Researcher: The target is a GDSL-like lipase/acylhydrolase from Bacteroidota.

Target sequence: MKYYEVKIDTPSLILFERYLKECKANGINIVFVYTPEYIEGQLFVKNRKQIIDLYTNFSVKYKIPFYDYSKDTMSYQKKYFYNALHLNKTGAELFTTRLTQKLKSIYTTNH

Starting nanobody sequence: QVQLQESGGGLVQAGGSLRLSCAASGNTFILYILGWYRQAPGKEREFVAAINSYGSPYYADSVKGRFTISRDNAKNTVYLQMNSLKPEDTAVYYCASVQFEYWGQGTQVTVSS

Modelled complex:
């Protein structure tokens, strides 16, 4: 069984962090979303923890909400995926609906 | 929807220890980065510690080495172990998600000299 490892590149992280700072300075709301991935396929990404930790660090530092859908109930249902990592059309439409409802409930509520 | 309930606060002498608990209700406990924030009278709320779904901890510089955050996913609970407490740690401690989308009612910690 082969595992997949996401490369993390320091110059890209510096640029990304600059982008986050610029968004905050201009009042642009940012949300991090980790999309659903089929639960058995999640073992395929060797450094998934490293990636989640990276976004967590930025989430805490810049007060950016982070929704980790990798453990959502959709991720346990093979019928929403065309391979181990990617949503099919039905899965993508369901996820998009749920994400939209979440964002709507957060940003349409007055303080 | 997530509801958060803190417990474990109280009065303790400087150098002492306390353990705070945050019980979370709701089926989406693991979707959120949860943490502890504190607010002293007349001050803004400040970050103390956070823990992600993989159990990786993050700390404010002022508490590193003295405080330990942990989570027990089976109990839907986040803990803050506070050691070597100082009077400056006196505050109301809140369990919360990032940006306070969900937050508890707070628990008072008072550290006497």
């Amino acid at each position: 069984m082969k595992y997949y490892e996401v490369k993390i590149d320091t110059p890209s992280l510096i640029l990304f962090e600059r982008y986050l700072k610029e968004c905050k300075a201009n009042g642009i709301n940012i949300v991090f979303v980790y999309t659903p991935e089929y639960i058995e396929g999640q073992l395929f990404v060797k450094n998934r923890k490293q990636i989640i930790d990276l976004y967590t660090n930025f989430s805490v530092k810049y007060k950016i909400p982070f929704y980790d859908y990798s453990k959502d109930t959709m991720s346990y249902q093979k019928k929403y995926f065309y391979n181990a990592l990617h949503l099919n059309k039905t899965g993508a439409e369901l996820f998009t609906t749920r994400l939209t409802q979440k964002l709507k409930s957060i940003y349409t509520t007055n303080h | 929807q997530v509801q958060l309930q803190e417990s474990g606060g109280g009065l303790v002498q400087a150098g002492g220890s306390l353990r705070l608990s945050c019980a979370a209700s709701g089926n989406t406990f693991i979707l959120y980065i949860l943490g502890w924030y504190r607010q002293a009278p007349g001050k803004e709320r400040e970050f103390v510690a956070a823990i992600n779904s993989y159990g990786s901890p993050y700390y404010a510089d002022s508490v590193k080495g003295r405080f330990t955050i942990s989570r027990d996913n089976a109990k839907n609970t986040v803990y803050l172990q506070m050691n070597s407490l100082k009077p400056e740690d006196t505050a109301v401690y809140y369990c919360a998600s990032v940006q306070f989308e969900y937050w508890g009612q707070g628990t008072q910690v008072t550290v006497s000299s």

Modeller: All structures and outcomes here come from computational prediction, with no binding measured.

Researcher: With each chain numbered sequentially rather than by an antibody scheme, the binder's Q99 in CDR3 rests against target P65. How does Q99G bind compared with the starting design?

Modeller: It is predicted to bind more tightly and becomes the current lead. Glycine only grazes target K63 and P65, so added contact doesn't explain the gain. Losing the side chain may relieve crowding or let the loop bend more comfortably.

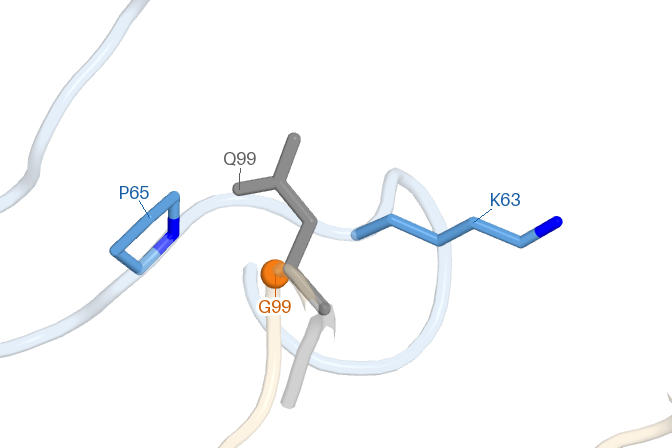
Q99G beside target K63 and P65, with the old side chain gray, the new residue orange and target residues blue. These views use one predicted model apiece and draw its polar contacts as dashes; the discussion ignores those that don't recur across predictions.

Researcher: The binder's N52, in CDR2, hydrogen-bonds to target D53 and T56 and packs against T56. Does N52W give the target a stronger partner?

Modeller: No, a far weaker one is predicted, and no reliable bound arrangement emerges. Tryptophan probably cannot fit where the small amide sits or reproduce its two bonds to the helix.

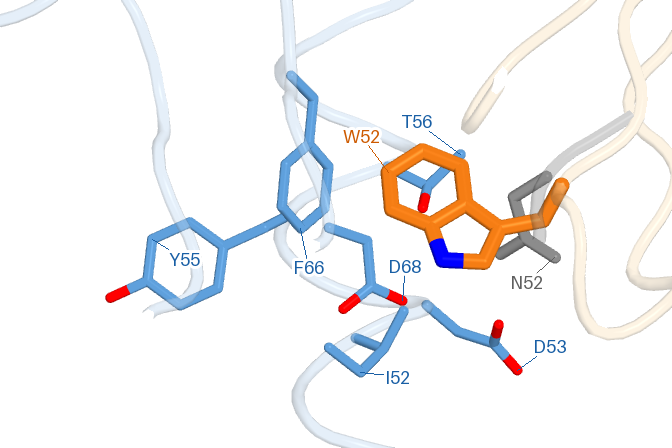
N52W superimposed on the lead's pose, near target I52, D53, T56 and F66.

Researcher: Binder Y54, also in CDR2, lies against target R48, K49, I52 and K71, with a hydrogen bond to R48. Suppose Y54T is introduced. What happens?

Modeller: Probably little change in predicted binding, so the lead stays. Threonine keeps only the contact with target I52, while binder E101 trades a salt bridge to target K102 for packing on P65. The ring's many contacts apparently contribute less than they seem to.

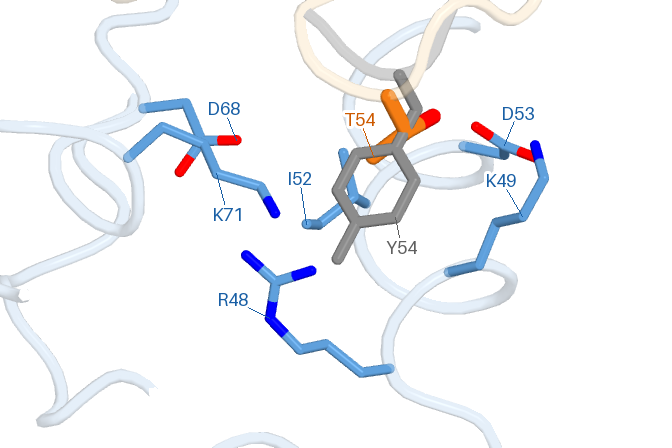
Y54T among target R48, K49, I52 and K71.

Researcher: In CDR2, binder Y58 bonds to the backbone of target D53 and packs on T56 and N57. In CDR3, binder V98 touches target V60 and K63. Is Y58F+V98T a tighter or looser binder than the current lead?

Modeller: Tighter, by prediction, and both substitutions are carried forward. F58 gives up the hydrogen bond but lies along target D53, T56 and N57. T98 stays against target V60 and gains a hydrogen bond to S59. Binder E101 again swaps target K102 for P65. Threonine's valine-like shape with an added hydroxyl plausibly suits this partly polar spot, but the credit belongs to the pair.

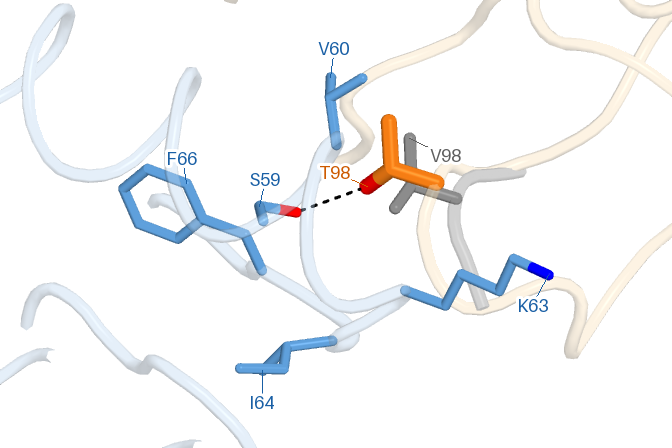
V98T beside target S59, V60 and K63.

Researcher: The binder's L31, in CDR1, makes a backbone-to-backbone hydrogen bond with target D68 and contacts Y69 and D72. Does L31Y leave binding intact?

Modeller: Yes, essentially untouched in the prediction, and leucine stays. Tyrosine keeps those contacts and adds a hydrogen bond to target D72, while binder T98 gains one to the backbone of target I64. Exposed hydrogen bonds often earn little because they replace bonds to water.

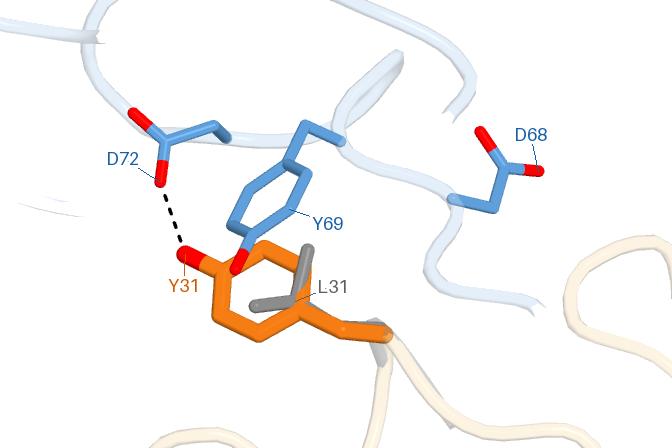
L31Y beside target D68, Y69 and D72.

Researcher: Binder S56 in CDR2 hydrogen-bonds to target K49 and D53. Does S56A push affinity up or down?

Modeller: Predicted affinity falls sharply, and the binder has no dependable placement. Alanine removes only the hydroxyl, which suggests that this small group, bridging a positive and a negative residue, is an anchor.

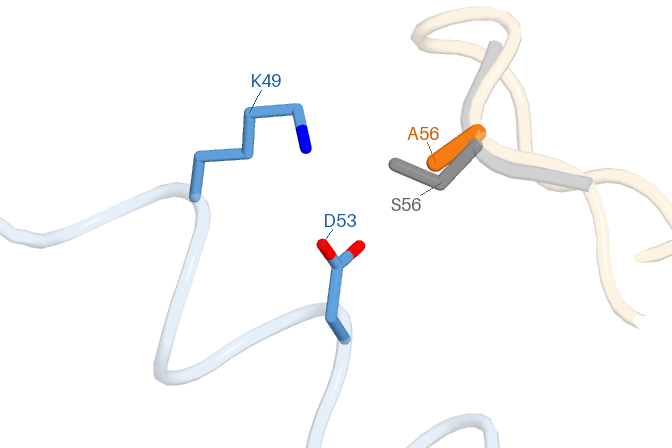
S56A superimposed on the lead's pose, near target K49 and D53.

Researcher: Binder F58 covers target D53, T56 and N57, while binder G99 skims target K63, I64 and P65. Describe how F58L+G99F binds relative to the current lead.

Modeller: Far more weakly, the model predicts, with no trustworthy pose from which to read contacts. A ring replacing glycine could crowd the target loop, and leucine could fit the helix poorly. This mutant cannot separate the two.

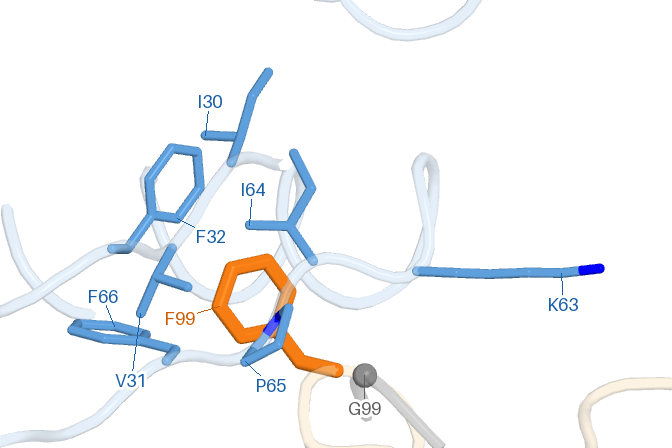
G99F superimposed on the lead's pose, near target K63, I64, P65 and F66.

Researcher: The binder's S53 in CDR2 sits against target D68 and hydrogen-bonds to it. Does S53R make a stronger partner?

Modeller: No, a weaker one is expected. Arginine forms a salt bridge with target D68 and a hydrogen bond to S70, but also brings its positive charge close to K71. Repulsion and extra bulk may outweigh the new bonds.

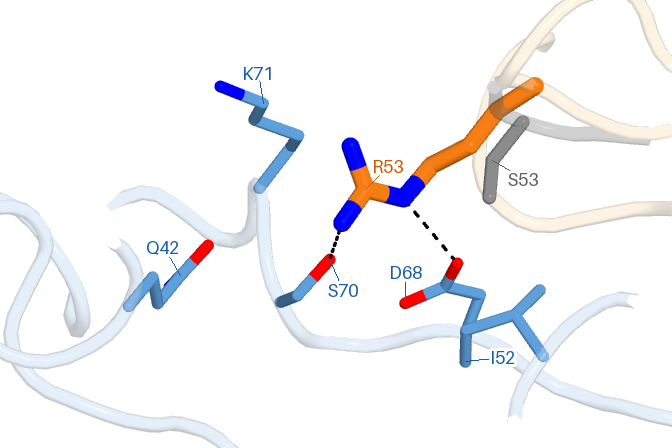
S53R among target D68, S70 and K71.

Researcher: Binder T28 in CDR1 just reaches target K102, and binder F58 rests on target D53, T56 and N57. What would T28I+F58Y do?

Modeller: Predicted binding weakens. I28 finds no lasting contact, and Y58 regains its bond to the backbone of target D53. Elsewhere, binder L31, Y32 and S53 lose interactions with target D72, K102 and D68, respectively. Those losses may matter, but either substitution could cause them.

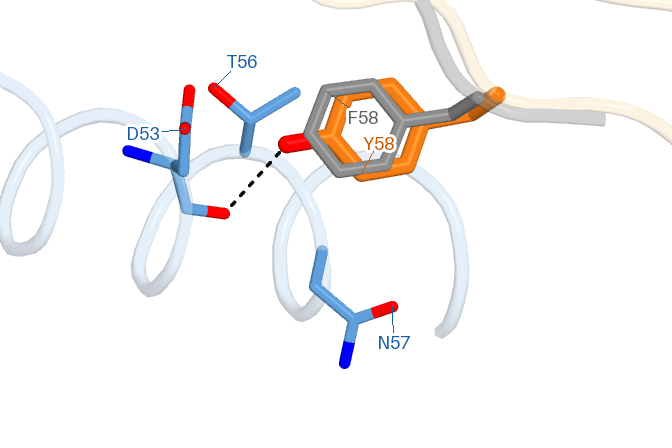
F58Y beside target D53, T56 and N57.

Researcher: Take binder F58 alone, on that same stretch of helix. Is F58H tighter or looser?

Modeller: Neither; modelled affinity is about that of the lead, which keeps phenylalanine. Histidine packs on target D53 and T56 and hydrogen-bonds to N57. This polar surface seems to accept a polar ring as readily as a hydrophobic one.

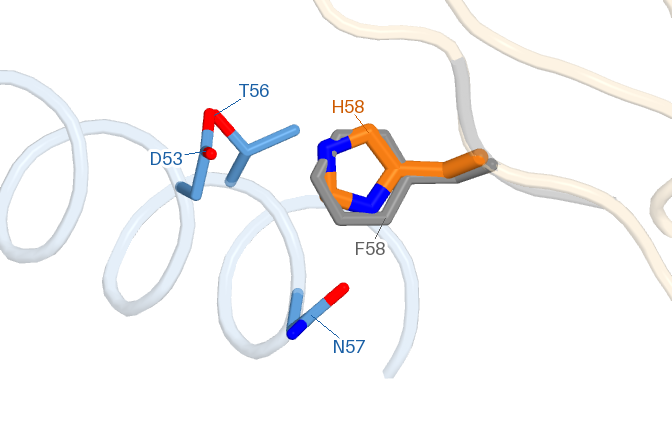
F58H beside target D53, T56 and N57.

Researcher: Binder T28 has only that glancing contact with target K102. Does T28E leave binding intact?

Modeller: Yes, and it improves predicted binding, so this mutant becomes the current lead. Glutamate forms salt bridges with target R98 and K102. These lie about one helical turn apart, presenting a positive patch that likely suits a long, negatively charged side chain.

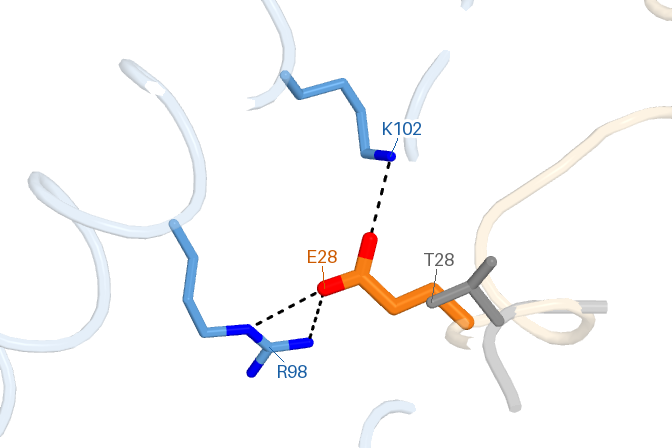
T28E beside target R98 and K102.

Researcher: Binder G99 hardly contacts target K63, I64 and P65. Which way does G99R move affinity?

Modeller: Down, by a large predicted margin. Arginine packs on target P65 and Y67 but approaches the like-charged K102. Binder E28 loses its salt bridge to target R98, and binder T98 loses its hold on target S59 and V60. Accommodating a long positive side chain appears to disturb contacts elsewhere.

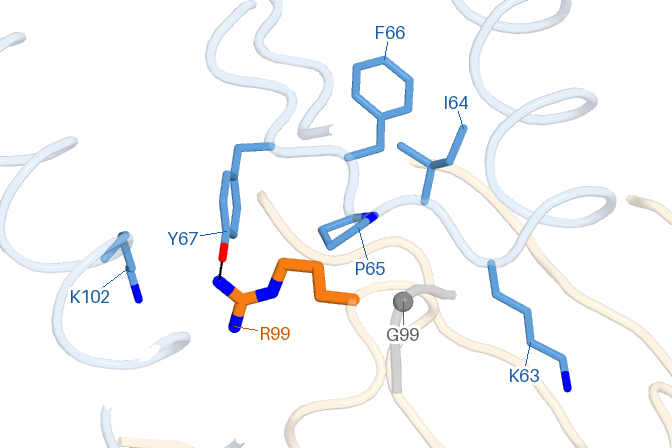
G99R near target P65, Y67 and K102.

Researcher: The binder's Y102 in CDR3 brushes target Y67, K102, S105 and I106. How does Y102L compare with the current lead?

Modeller: It is predicted to bind about as well and is not adopted. Leucine makes no persistent target contact, and binder S53 loses its packing on target D68. Binder position 102 seems peripheral, so its ring is dispensable.

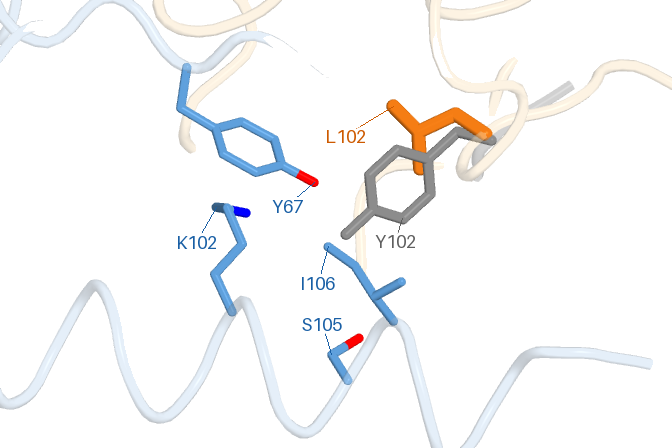
Y102L near target Y67, K102, S105 and I106.

Researcher: Binder E28 pairs with target R98 and K102, and binder F58 now packs on target D53 and T56. Is E28R+F58Y a stronger partner?

Modeller: No, the prediction is weaker. Both salt bridges vanish, and R28 sits near the positive target R98. Y58 hydrogen-bonds to target D53, including its backbone, and packs on T56 and N57. Charge reversal is a plausible cause, although tyrosine may contribute too.

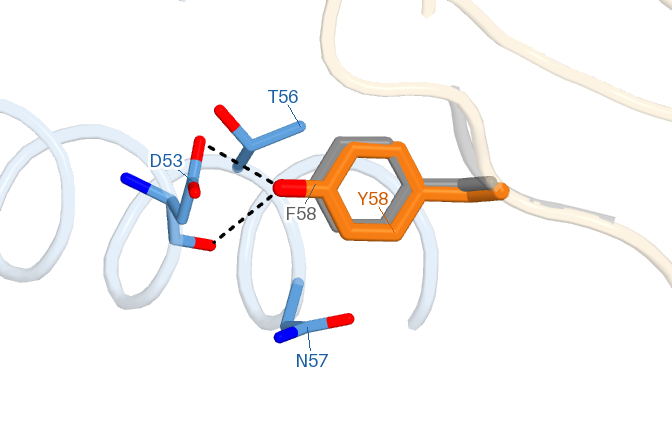
F58Y against target D53, T56 and N57.

Researcher: Suppose binder G99, with its faint contacts to target K63, I64 and P65, is changed by G99E. What happens to binding?

Modeller: It is expected to weaken. Glutamate only skirts target K24, K63 and P65, forming no salt bridge. Binder T98 shifts its packing from target S59 and V60 to K63, and binder S53 stops packing on target D68. Glutamine, arginine and glutamate all fare worse than glycine, pointing to space or backbone flexibility more than charge.

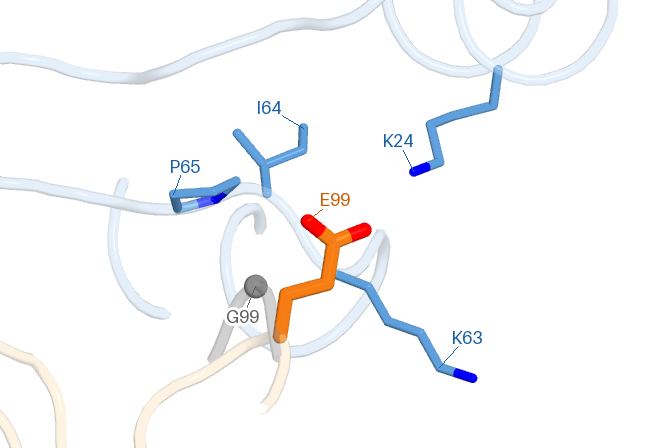
G99E near target K24, K63 and P65.

Researcher: Binder F58 lies against target D53 and T56. Is F58N tighter or looser than the current lead?

Modeller: Neither, according to the prediction, so phenylalanine remains. Asparagine replaces the ring's packing with a hydrogen bond to target N57. Binder Y54 gains a bond to target S70, while binder S53, Y54 and T98 each lose some packing. A ring is apparently optional when a polar contact takes its place.

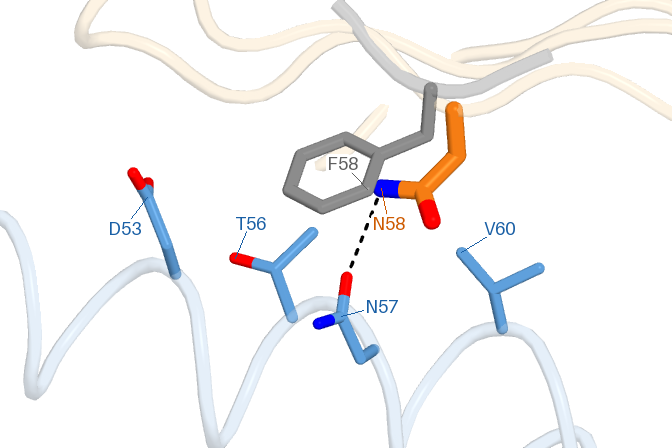
F58N near target D53, T56 and N57.

Researcher: Binder S56 bonds to target K49 and D53. Binder T98 bonds to target S59 and packs on S59 and V60. Does S56E+T98I leave binding intact?

Modeller: No, it severely impairs predicted binding. E56 makes a salt bridge with target K49 but presses against the negative D53. I98 lacks a hydroxyl for target S59 and contacts K63 and I64 instead. Binder S53 and F100 also lose packing on target D68 and K63, respectively. Both substitutions remove a bonding hydroxyl, and either could be responsible.

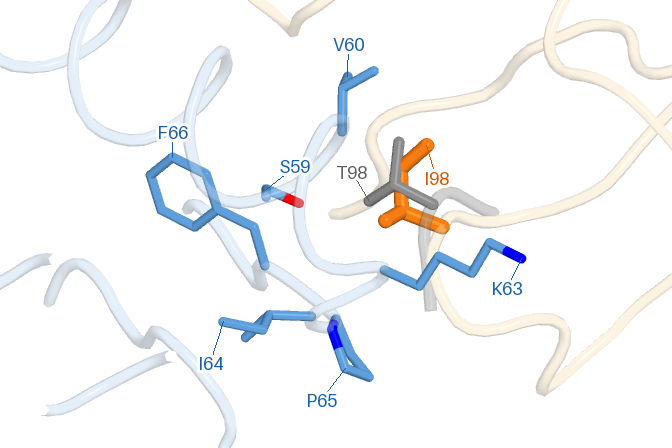
T98I among target S59, V60, K63 and I64.

Researcher: Consider binder T98 alone, with its hydrogen bond to target S59 and packing on S59 and V60. Does T98N push affinity up or down?

Modeller: Down, in the prediction. Asparagine keeps all those interactions, and only binder S53's packing on target D68 is lost, as also happens in neutral mutants. The contacts don't explain the drop, though threonine's branched shape may fit better.

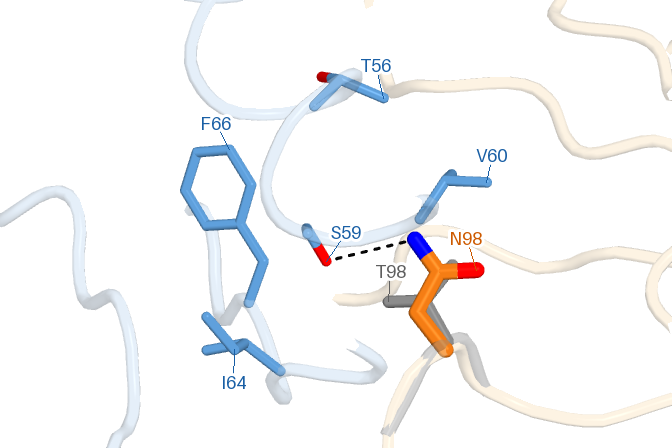
T98N beside target S59 and V60.

Researcher: Which design is best overall, and what does this target want from a binder?

Modeller: The best carries T28E+Y58F+V98T+Q99G. It is predicted to bind far better than the starting design, with moderate confidence in the modelled interface.

Final sequence: QVQLQESGGGLVQAGGSLRLSCAASGNEFILYILGWYRQAPGKEREFVAAINSYGSPFYADSVKGRFTISRDNAKNTVYLQMNSLKPEDTAVYYCASTGFEYWGQGTQVTVSS

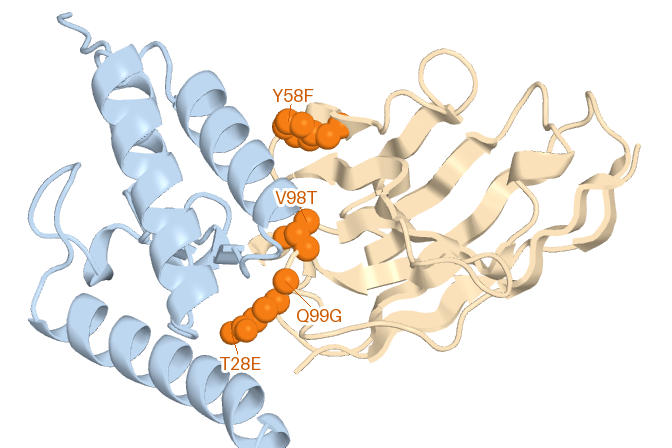
The final complex, with the target pale blue, the binder pale orange and side chains differing from the start as orange spheres.

Modeller: The predictions favor small polar side chains in the binder's CDR2: N52 for target D53 and T56, S56 for target K49 and D53, and S53 for target D68. They also favor glutamate at binder position 28, facing target R98 and K102, glycine at binder position 99, and threonine at binder position 98, against target S59 and V60.

Around these, binder L31 bonds through its backbone to target D68. Binder Y32 and E101 meet target Y67, while binder I33 packs on target T56 and F66, and framework F47 on target V60. Those four binder residues are never substituted, so their preferences are unknown.

Binder positions 31, 54 and 102 tolerate the replacements tried. Position 58 accepts phenylalanine, histidine or asparagine, while tyrosine and leucine there are compared only alongside other substitutions. The predictions argue against bulk at binder positions 52 and 99, against removing the S56 hydroxyl, and against positive charge near target K71, R98 or K102. A new salt bridge appears most useful when no like charge sits beside it.